Researcher: The target is a tetratricopeptide repeat protein from Stenotrophomonas, or possibly one domain of it. The site lies across its helices, and the binder is a nanobody.

Target sequence: MDIRSAKLLLESGDLDGARKQLLEIVERDPSSERAWLLLVGLGFRTNDANLSLQALRQLEKIRPRDAFVVSGLVDCLIQLERYGEAKEVIRAFSDAAVPGTPAHDTVLQEHRRALQFINDRLEAAGKSSGSP

Starting nanobody: EVQLVESGGGLVQPGGSLRLSCAASGFTFLPNIYIGWVRRAPGKGEELVARILLIDGITYYADSVKGRFTISADISKNTAYLQMNSLRVEDTAVYYCAREAVSIGLKRTLRIWGQGTLVTVSS

Computed backbone of the complex, before any changes:
Amino acid sequence: MDIRSAKLLLESGDLDGARKQLLEIVERDPSSERAWLLLVGLGFRTNDANLSLQALRQLEKIRPRDAFVVSGLVDCLIQLERYGEAKEVIRAFSDAAVPGTPAHDTVLQEHRRALQFINDRLEAAGKSSGSP
Amino acid sequence: EVQLVESGGGLVQPGGSLRLSCAASGFTFLPNIYIGWVRRAPGKGEELVARILLIDGITYYADSVKGRFTISADISKNTAYLQMNSLRVEDTAVYYCAREAVSIGLKRTLRIWGQGTLVTVSS
């Protein structure tokens, strides 16, 4: 039950086995950045935005304002149609970002497109009382 | 502008080796993306050769190249690589570096292709 074993399961395609081991690892050690990173990847690979979001929220506690974590949070929240939360993550990152770093610039560019998508969806929902 | 620039192609004999490079420009590698190699042989469609998810380093290879090709990435150099060993005539193709979006949110359909680098395997 260690990171190496979980990676081998991922490589072999035993995604259920990897999930079980990774969840056991983070239960014992919630500060395991590596295990949370692998859980994010597993969620991406299995199209499980809730799993990736859970792991990214833990990574946010470990590495606040990290460009990868913020990019992943926005992606997951948009997939889950949690647009208000996605906009708040974007706003907070823009307020705290260090201008000129390549990773931050990349995420800020992605955020412009993300905001357009979100605003279009919210406008459509406001015109339809039946939208979830 | 966002670009991927491939290099390392050339003419090689069967059994030889080449190492392709893919340098990102206008963006930096983020761990939540796939980087991959796609090839197009004359008269054939596109074939995904290899890809790596940067966050976990887990790779995929086409059956036709398993055991001979290795994909890797150096995030600090913003560069991905394809090591091609035991090359065969049927590996002759233009090789393209691609950033495939992870199928979550806004990134699912984005593909960024470079200009391609020609690999010719001929005796």

With each chain numbered sequentially, without an antibody scheme, how does the nanobody sit?

Modeller: The structures and the effects on binding all come from computation, and none is measured. CDR1 lies against target residues including Phe44, Phe68 and Asp75. CDR2 covers a patch around the target's Leu37, Leu38, Val40 and Arg45, while CDR3 reaches its Phe44 and Phe117. Each mutant is compared with the template, the best design so far.

Researcher: What does G105E do in CDR3?

Modeller: Predicted affinity is about the same, so the template stays. Gly105 only grazes the target's Asp75, Ile78 and Gln79, and the glutamate merely brushes its Phe117. The added charge finds no evident partner.

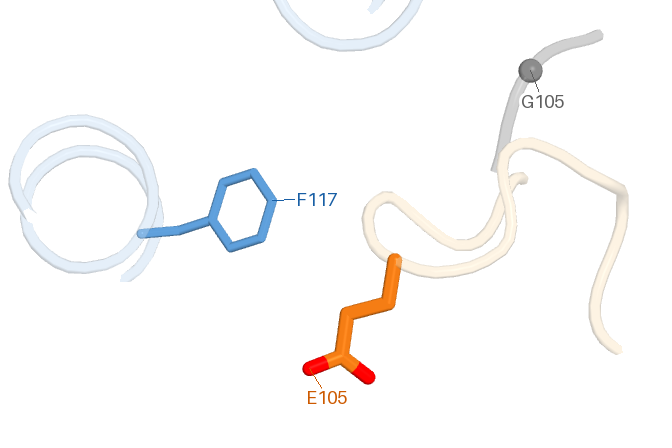
G105E beside target Phe117, with the old binder laid onto the new pose, the old residue in gray, the new in orange and the target's in blue. These views use one predicted model apiece and draw its polar contacts as dashes; a bond that most other predictions lack is treated as absent in the text.

Researcher: And N32Y/I58H/V102I, with a substitution in each CDR?

Modeller: That mutant comes out far behind in the prediction. In the template, Asn32 hydrogen-bonds to target Ser71 and Asp75 and, like Val102, rests on target Phe44. Ile58 lies against the target's Lys7, Leu10, Glu11 and Arg45. Bulkier rings might disturb these contacts, but the mutant cannot be placed reliably, and no single substitution can be blamed.

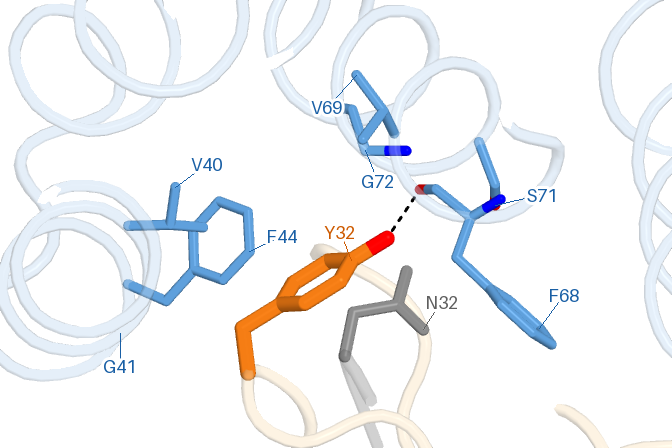
N32Y among target residues including Phe44, Phe68 and Ser71.

Researcher: What about L106I in CDR3?

Modeller: The modelled interaction is essentially unchanged, and leucine stays. Leu106 leans on target Phe117, while isoleucine also reaches the target's Ile78 and Ala114. Either hydrophobic shape seems acceptable there, and the wider contact brings no evident benefit.

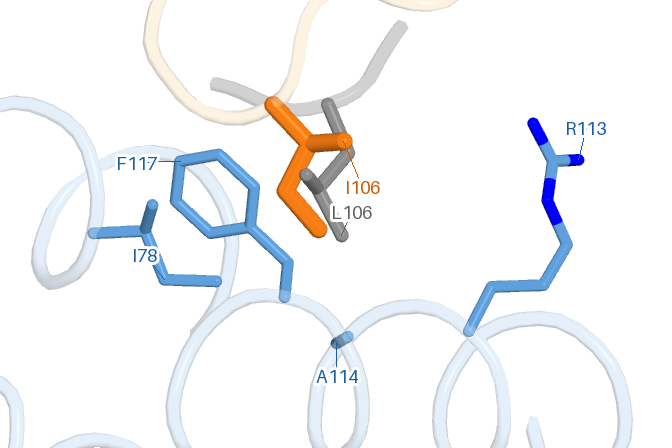
L106I with target Ile78, Arg113, Ala114 and Phe117.

Researcher: How does D56S/I104T/L106F fare, spanning CDR2 and CDR3?

Modeller: Its predicted affinity is much lower, and it is set aside. The template's Asp56 touches target Leu38 and forms a salt bridge with target Arg45, which neutral serine cannot do. Ile104 only skims target Asp75, and Leu106 meets target Phe117. Losing the charge is a plausible cause, though there is no dependable pose and the CDR3 substitutions may contribute.

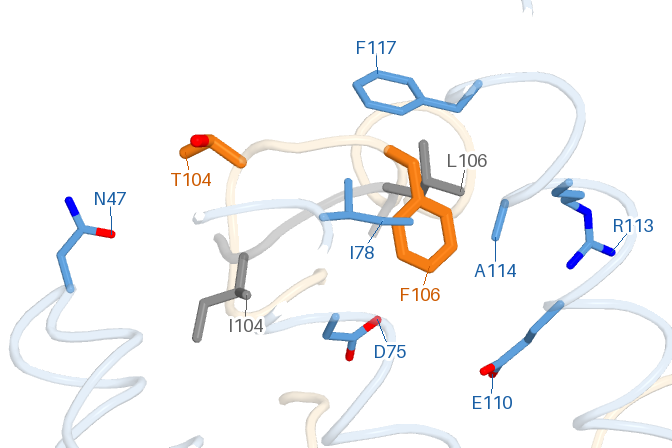
L106F and I104T near target Asp75, Ile78 and Phe117.

Researcher: What happens with D56V alone?

Modeller: The modelled interaction gets much weaker, so Asp56 stays. No trustworthy pose emerges, but this time the effect belongs to one position. Valine could offer hydrophobic surface to target Leu38, yet it has no charge to pair with target Arg45. That suggests the carboxylate is what matters here.

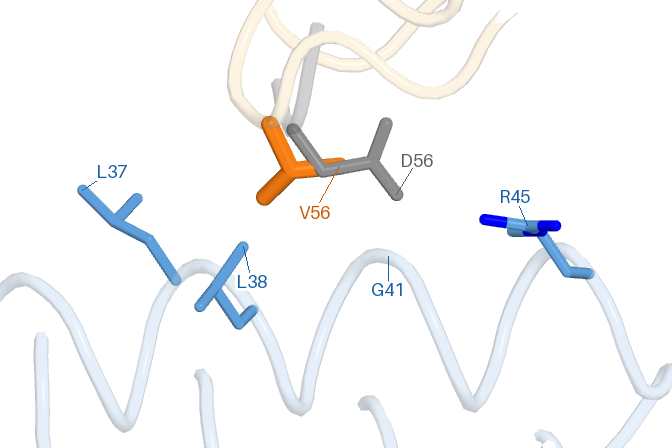
D56V laid onto the earlier pose, with target Leu37, Leu38, Gly41 and Arg45.

Researcher: And I55Q/I104V/K107W, again in CDR2 and CDR3?

Modeller: It falls far behind the template in the prediction. Ile55 sits against the target's Leu37, Val40 and Phe68, a nonpolar patch likely to suit glutamine's amide poorly. Ile104 is peripheral in the template, and Lys107 has no persistent target contact. Position 55 is therefore the natural suspect, but the substitutions come together and the mutant's placement is uncertain.

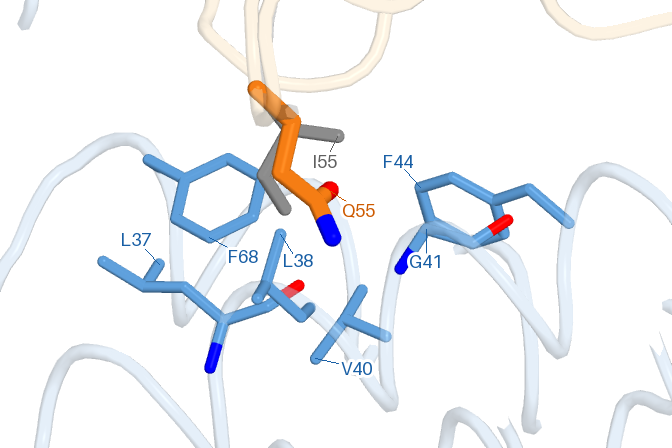
I55Q laid onto the earlier pose, near target Leu37, Val40 and Phe68.

Researcher: What of N32H/R99H, in CDR1 and CDR3?

Modeller: The prediction puts it about level with the template, which is kept. His32 still rests on target Phe44 but lacks asparagine's hydrogen bonds to target Ser71 and Asp75. Neither residue at binder position 99 engages the target steadily. Those hydrogen bonds therefore seem dispensable.

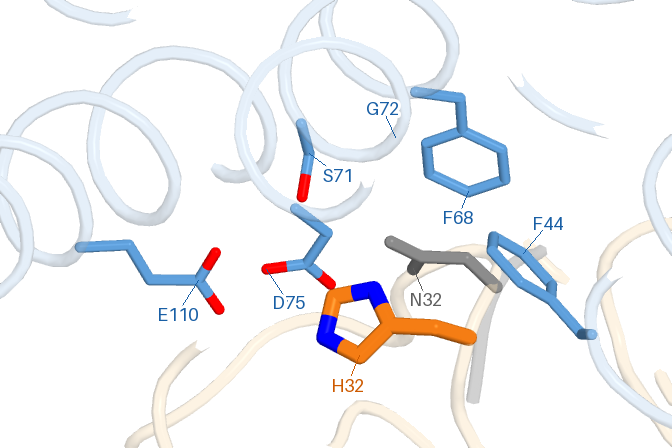
N32H with target Phe44, Ser71 and Asp75 among its neighbours.

Researcher: What does I104Y/G105A do to CDR3?

Modeller: Predicted affinity is higher, and this mutant becomes the template. Where the old residues only brush the surface, Tyr104 lies against target Asp75 and Gln79, and Ala105 meets target Ile78. The binder's Ile58 also picks up target Leu38. The ring and the added methyl probably fill loosely occupied space, though their shares cannot be separated.

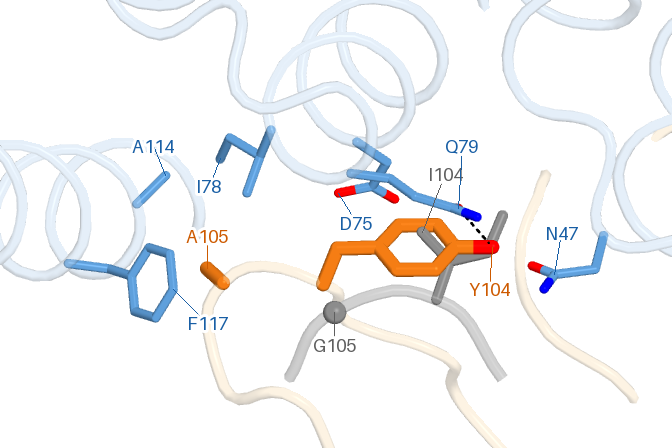
I104Y/G105A near target Asp75, Ile78 and Gln79, with the old binder laid onto the new pose.

Researcher: How about L30F/L53N, in CDR1 and CDR2?

Modeller: The modelled interaction gets weaker, so neither is kept. Leu30 touches target Thr106, whereas Phe30 meets target Glu110 in a shifted pose. Leu53 covers the target's Gly41 and Arg45, but Asn53 holds no steady contact. Arg45 also loses its salt bridge with binder Asp56 and its contact with binder Ile58. That disruption may explain the decline, although Phe30 could share in it.

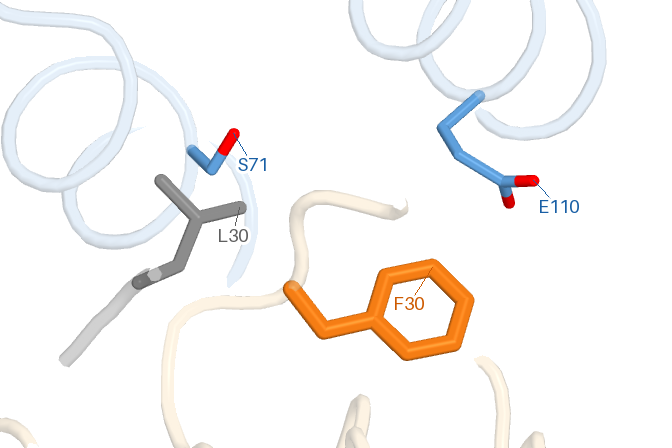
L30F with target Ser71 and Glu110, the old binder laid onto the new pose.

Researcher: And N32I in CDR1?

Modeller: It comes out ahead in the prediction and is the new template. Isoleucine keeps the contact with target Phe44 and gives up the hydrogen bond to target Asp75. Elsewhere, binder Phe27 and Phe29 reach target Ala103, and Phe29 also meets target Ala67, while binder Pro31 leaves target Phe68 and binder Tyr104 leaves target Gln79. The gain may come from a nonpolar neighbour for Phe44, or from CDR1 settling differently.

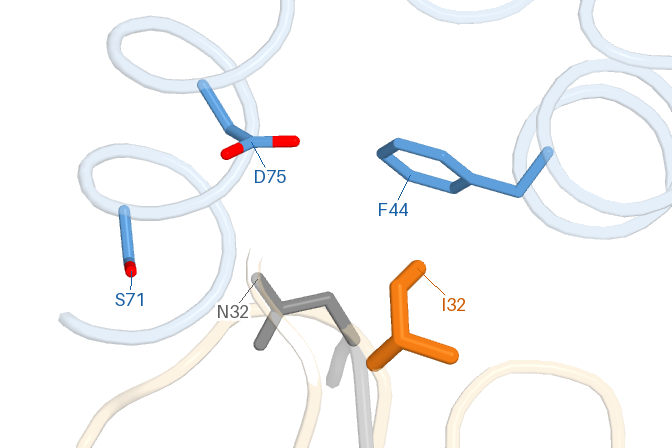
N32I beside target Phe44, Ser71 and Asp75.

Researcher: What about L30G/I32N/V102Y, which returns asparagine to CDR1 and also alters CDR3?

Modeller: Predicted affinity is much higher, and all three substitutions enter the template. The pose shifts. Leu30 lies on target Glu110 in the outgoing template, whereas Gly30 only skims target Phe68, and binder Thr28 now hydrogen-bonds to Glu110 through backbone and side chain. Tyr102 reaches target Gln79, where Val102 has no steady contact by this stage. Asn32 stays on target Phe44, binder Pro31 regains Phe68, and the recent contacts of binder Phe27 and Phe29 disappear. Glycine may make room for CDR1 while tyrosine extends CDR3's reach, but neither is isolated, and this does not show that asparagine beats isoleucine.

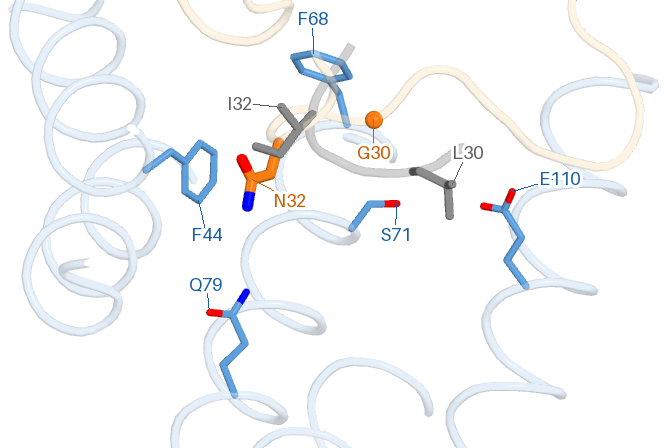
I32N and L30G near target Phe44, Phe68 and Glu110.

Researcher: What does F29L/G30K do in CDR1?

Modeller: The modelled interaction holds roughly steady, and the template is unchanged. Either residue at binder position 29 only grazes target Phe68. Unlike glycine, Lys30 lies against target Ser71 and forms a salt bridge with target Asp75, while binder Pro31 loses Ser71. The cost of desolvating and ordering a lysine may offset the new bridge. Evidently glycine is not required.

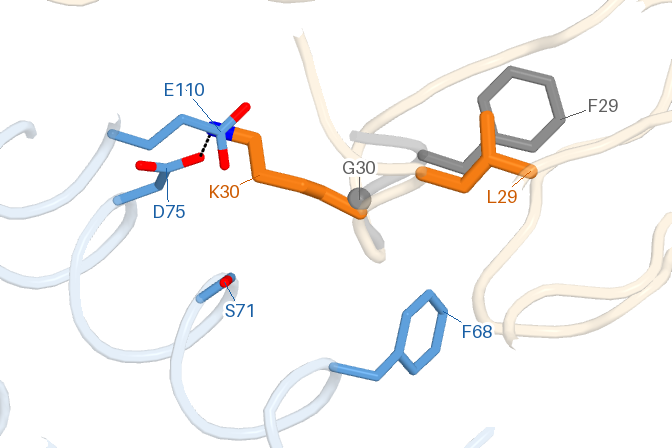
G30K and F29L with target Phe68, Ser71, Asp75 and Glu110.

Researcher: And L53G in CDR2?

Modeller: Predicted affinity is lower, so leucine stays. Glycine gives up the contacts with target Gly41 and Arg45, and Arg45 again loses both the salt bridge to binder Asp56 and its contact with binder Ile58. Since the same losses accompany Asn53, leucine probably helps hold the arginine where its other partners can reach it.

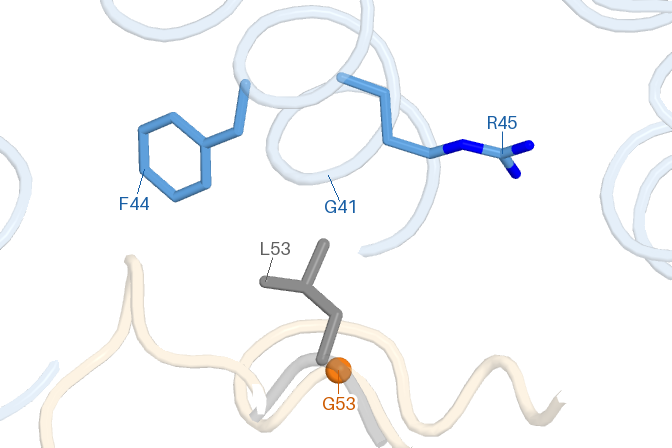
L53G with target Gly41, Phe44 and Arg45.

Researcher: How does L53N/Y104F compare, in CDR2 and CDR3?

Modeller: It lands far behind in the prediction and is dropped. With no reliable pose, only the template's contacts can guide us: Leu53 on target Gly41 and Arg45, and Tyr104, now on target Ile78 and Phe117. Losing Leu53 is a likely contributor, given the other mutants there. Phenylalanine keeps the ring, but whether the missing hydroxyl matters is unresolved.

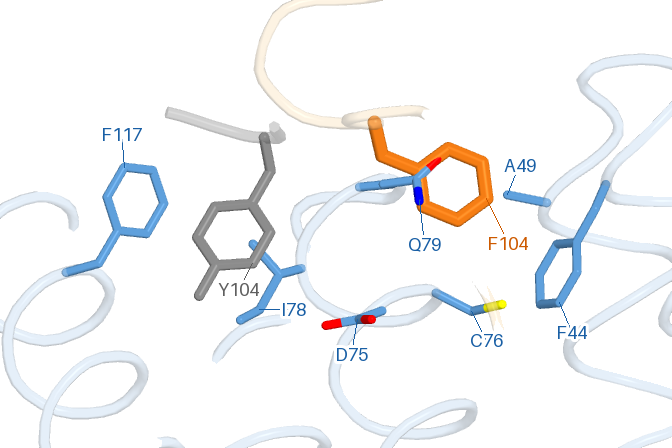
Y104F laid onto the earlier pose, near target Ile78, Gln79 and Phe117.

Researcher: What about Y104T by itself?

Modeller: The modelled interaction gets weaker, and tyrosine is retained. Threonine still touches target Ile78 and Phe117, so the local partners do not explain the result. A smaller side chain may cover them less fully, and across the interface binder Thr28 loses its side-chain hydrogen bond to target Glu110.

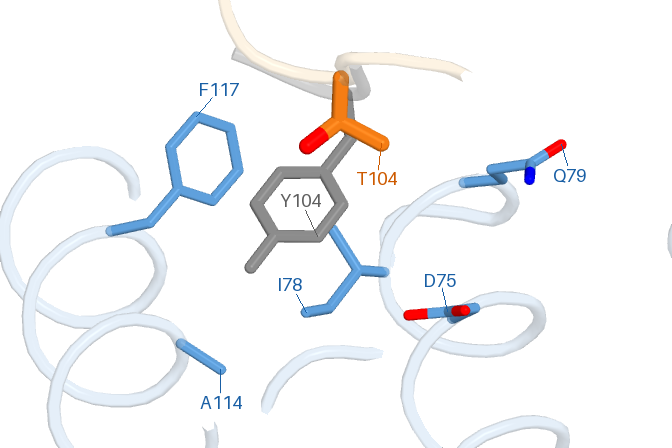
Y104T among target residues including Ile78, Gln79 and Phe117.

Researcher: Which design is best overall?

Modeller: The current template, whose predicted affinity is much higher than the starting nanobody's and whose interface is modelled with confidence. It carries L30G/V102Y/I104Y/G105A, with position 32 back at asparagine.

Final nanobody: EVQLVESGGGLVQPGGSLRLSCAASGFTFGPNIYIGWVRRAPGKGEELVARILLIDGITYYADSVKGRFTISADISKNTAYLQMNSLRVEDTAVYYCAREAYSYALKRTLRIWGQGTLVTVSS

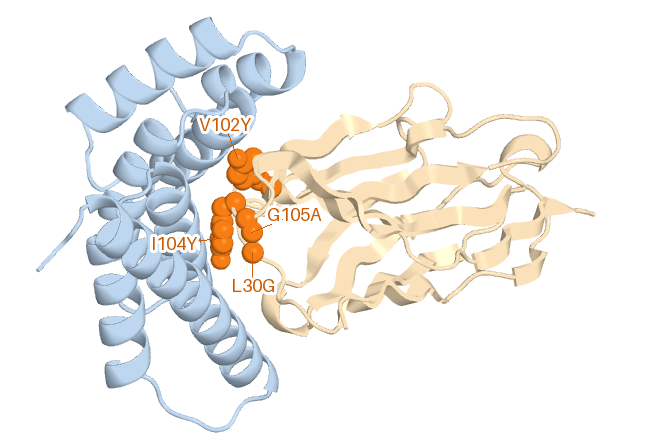
The whole final complex, with the target pale blue, the binder pale orange and side chains that differ from the start as orange spheres.

Researcher: So what does this target want from a binder?

Modeller: The predictions favor a CDR2 that surrounds target Arg45 with an acidic Asp56 and hydrophobic Leu53 and Ile58, while Ile55 covers the target's Leu37, Val40, Phe44 and Phe68. Single substitutions support Asp56 and Leu53, whereas the isoleucines' roles are inferred from contacts and combined mutants.

In CDR1, the favored arrangement has Thr28 hydrogen-bonding to target Glu110, with Pro31 and residue 32 against target Phe44. Asparagine, histidine and isoleucine are all accommodated at 32. In CDR3, it has Tyr102 on target Gln79, Tyr104 on target Ile78 and Phe117, and a small Ala105 alongside.

The predictions argue against removing the charge at binder position 56, stripping the side chain from 53 or shrinking Tyr104 to threonine, and more tentatively against polar residues at 53, 55 or 58. An extra contact or salt bridge elsewhere does not necessarily raise predicted affinity.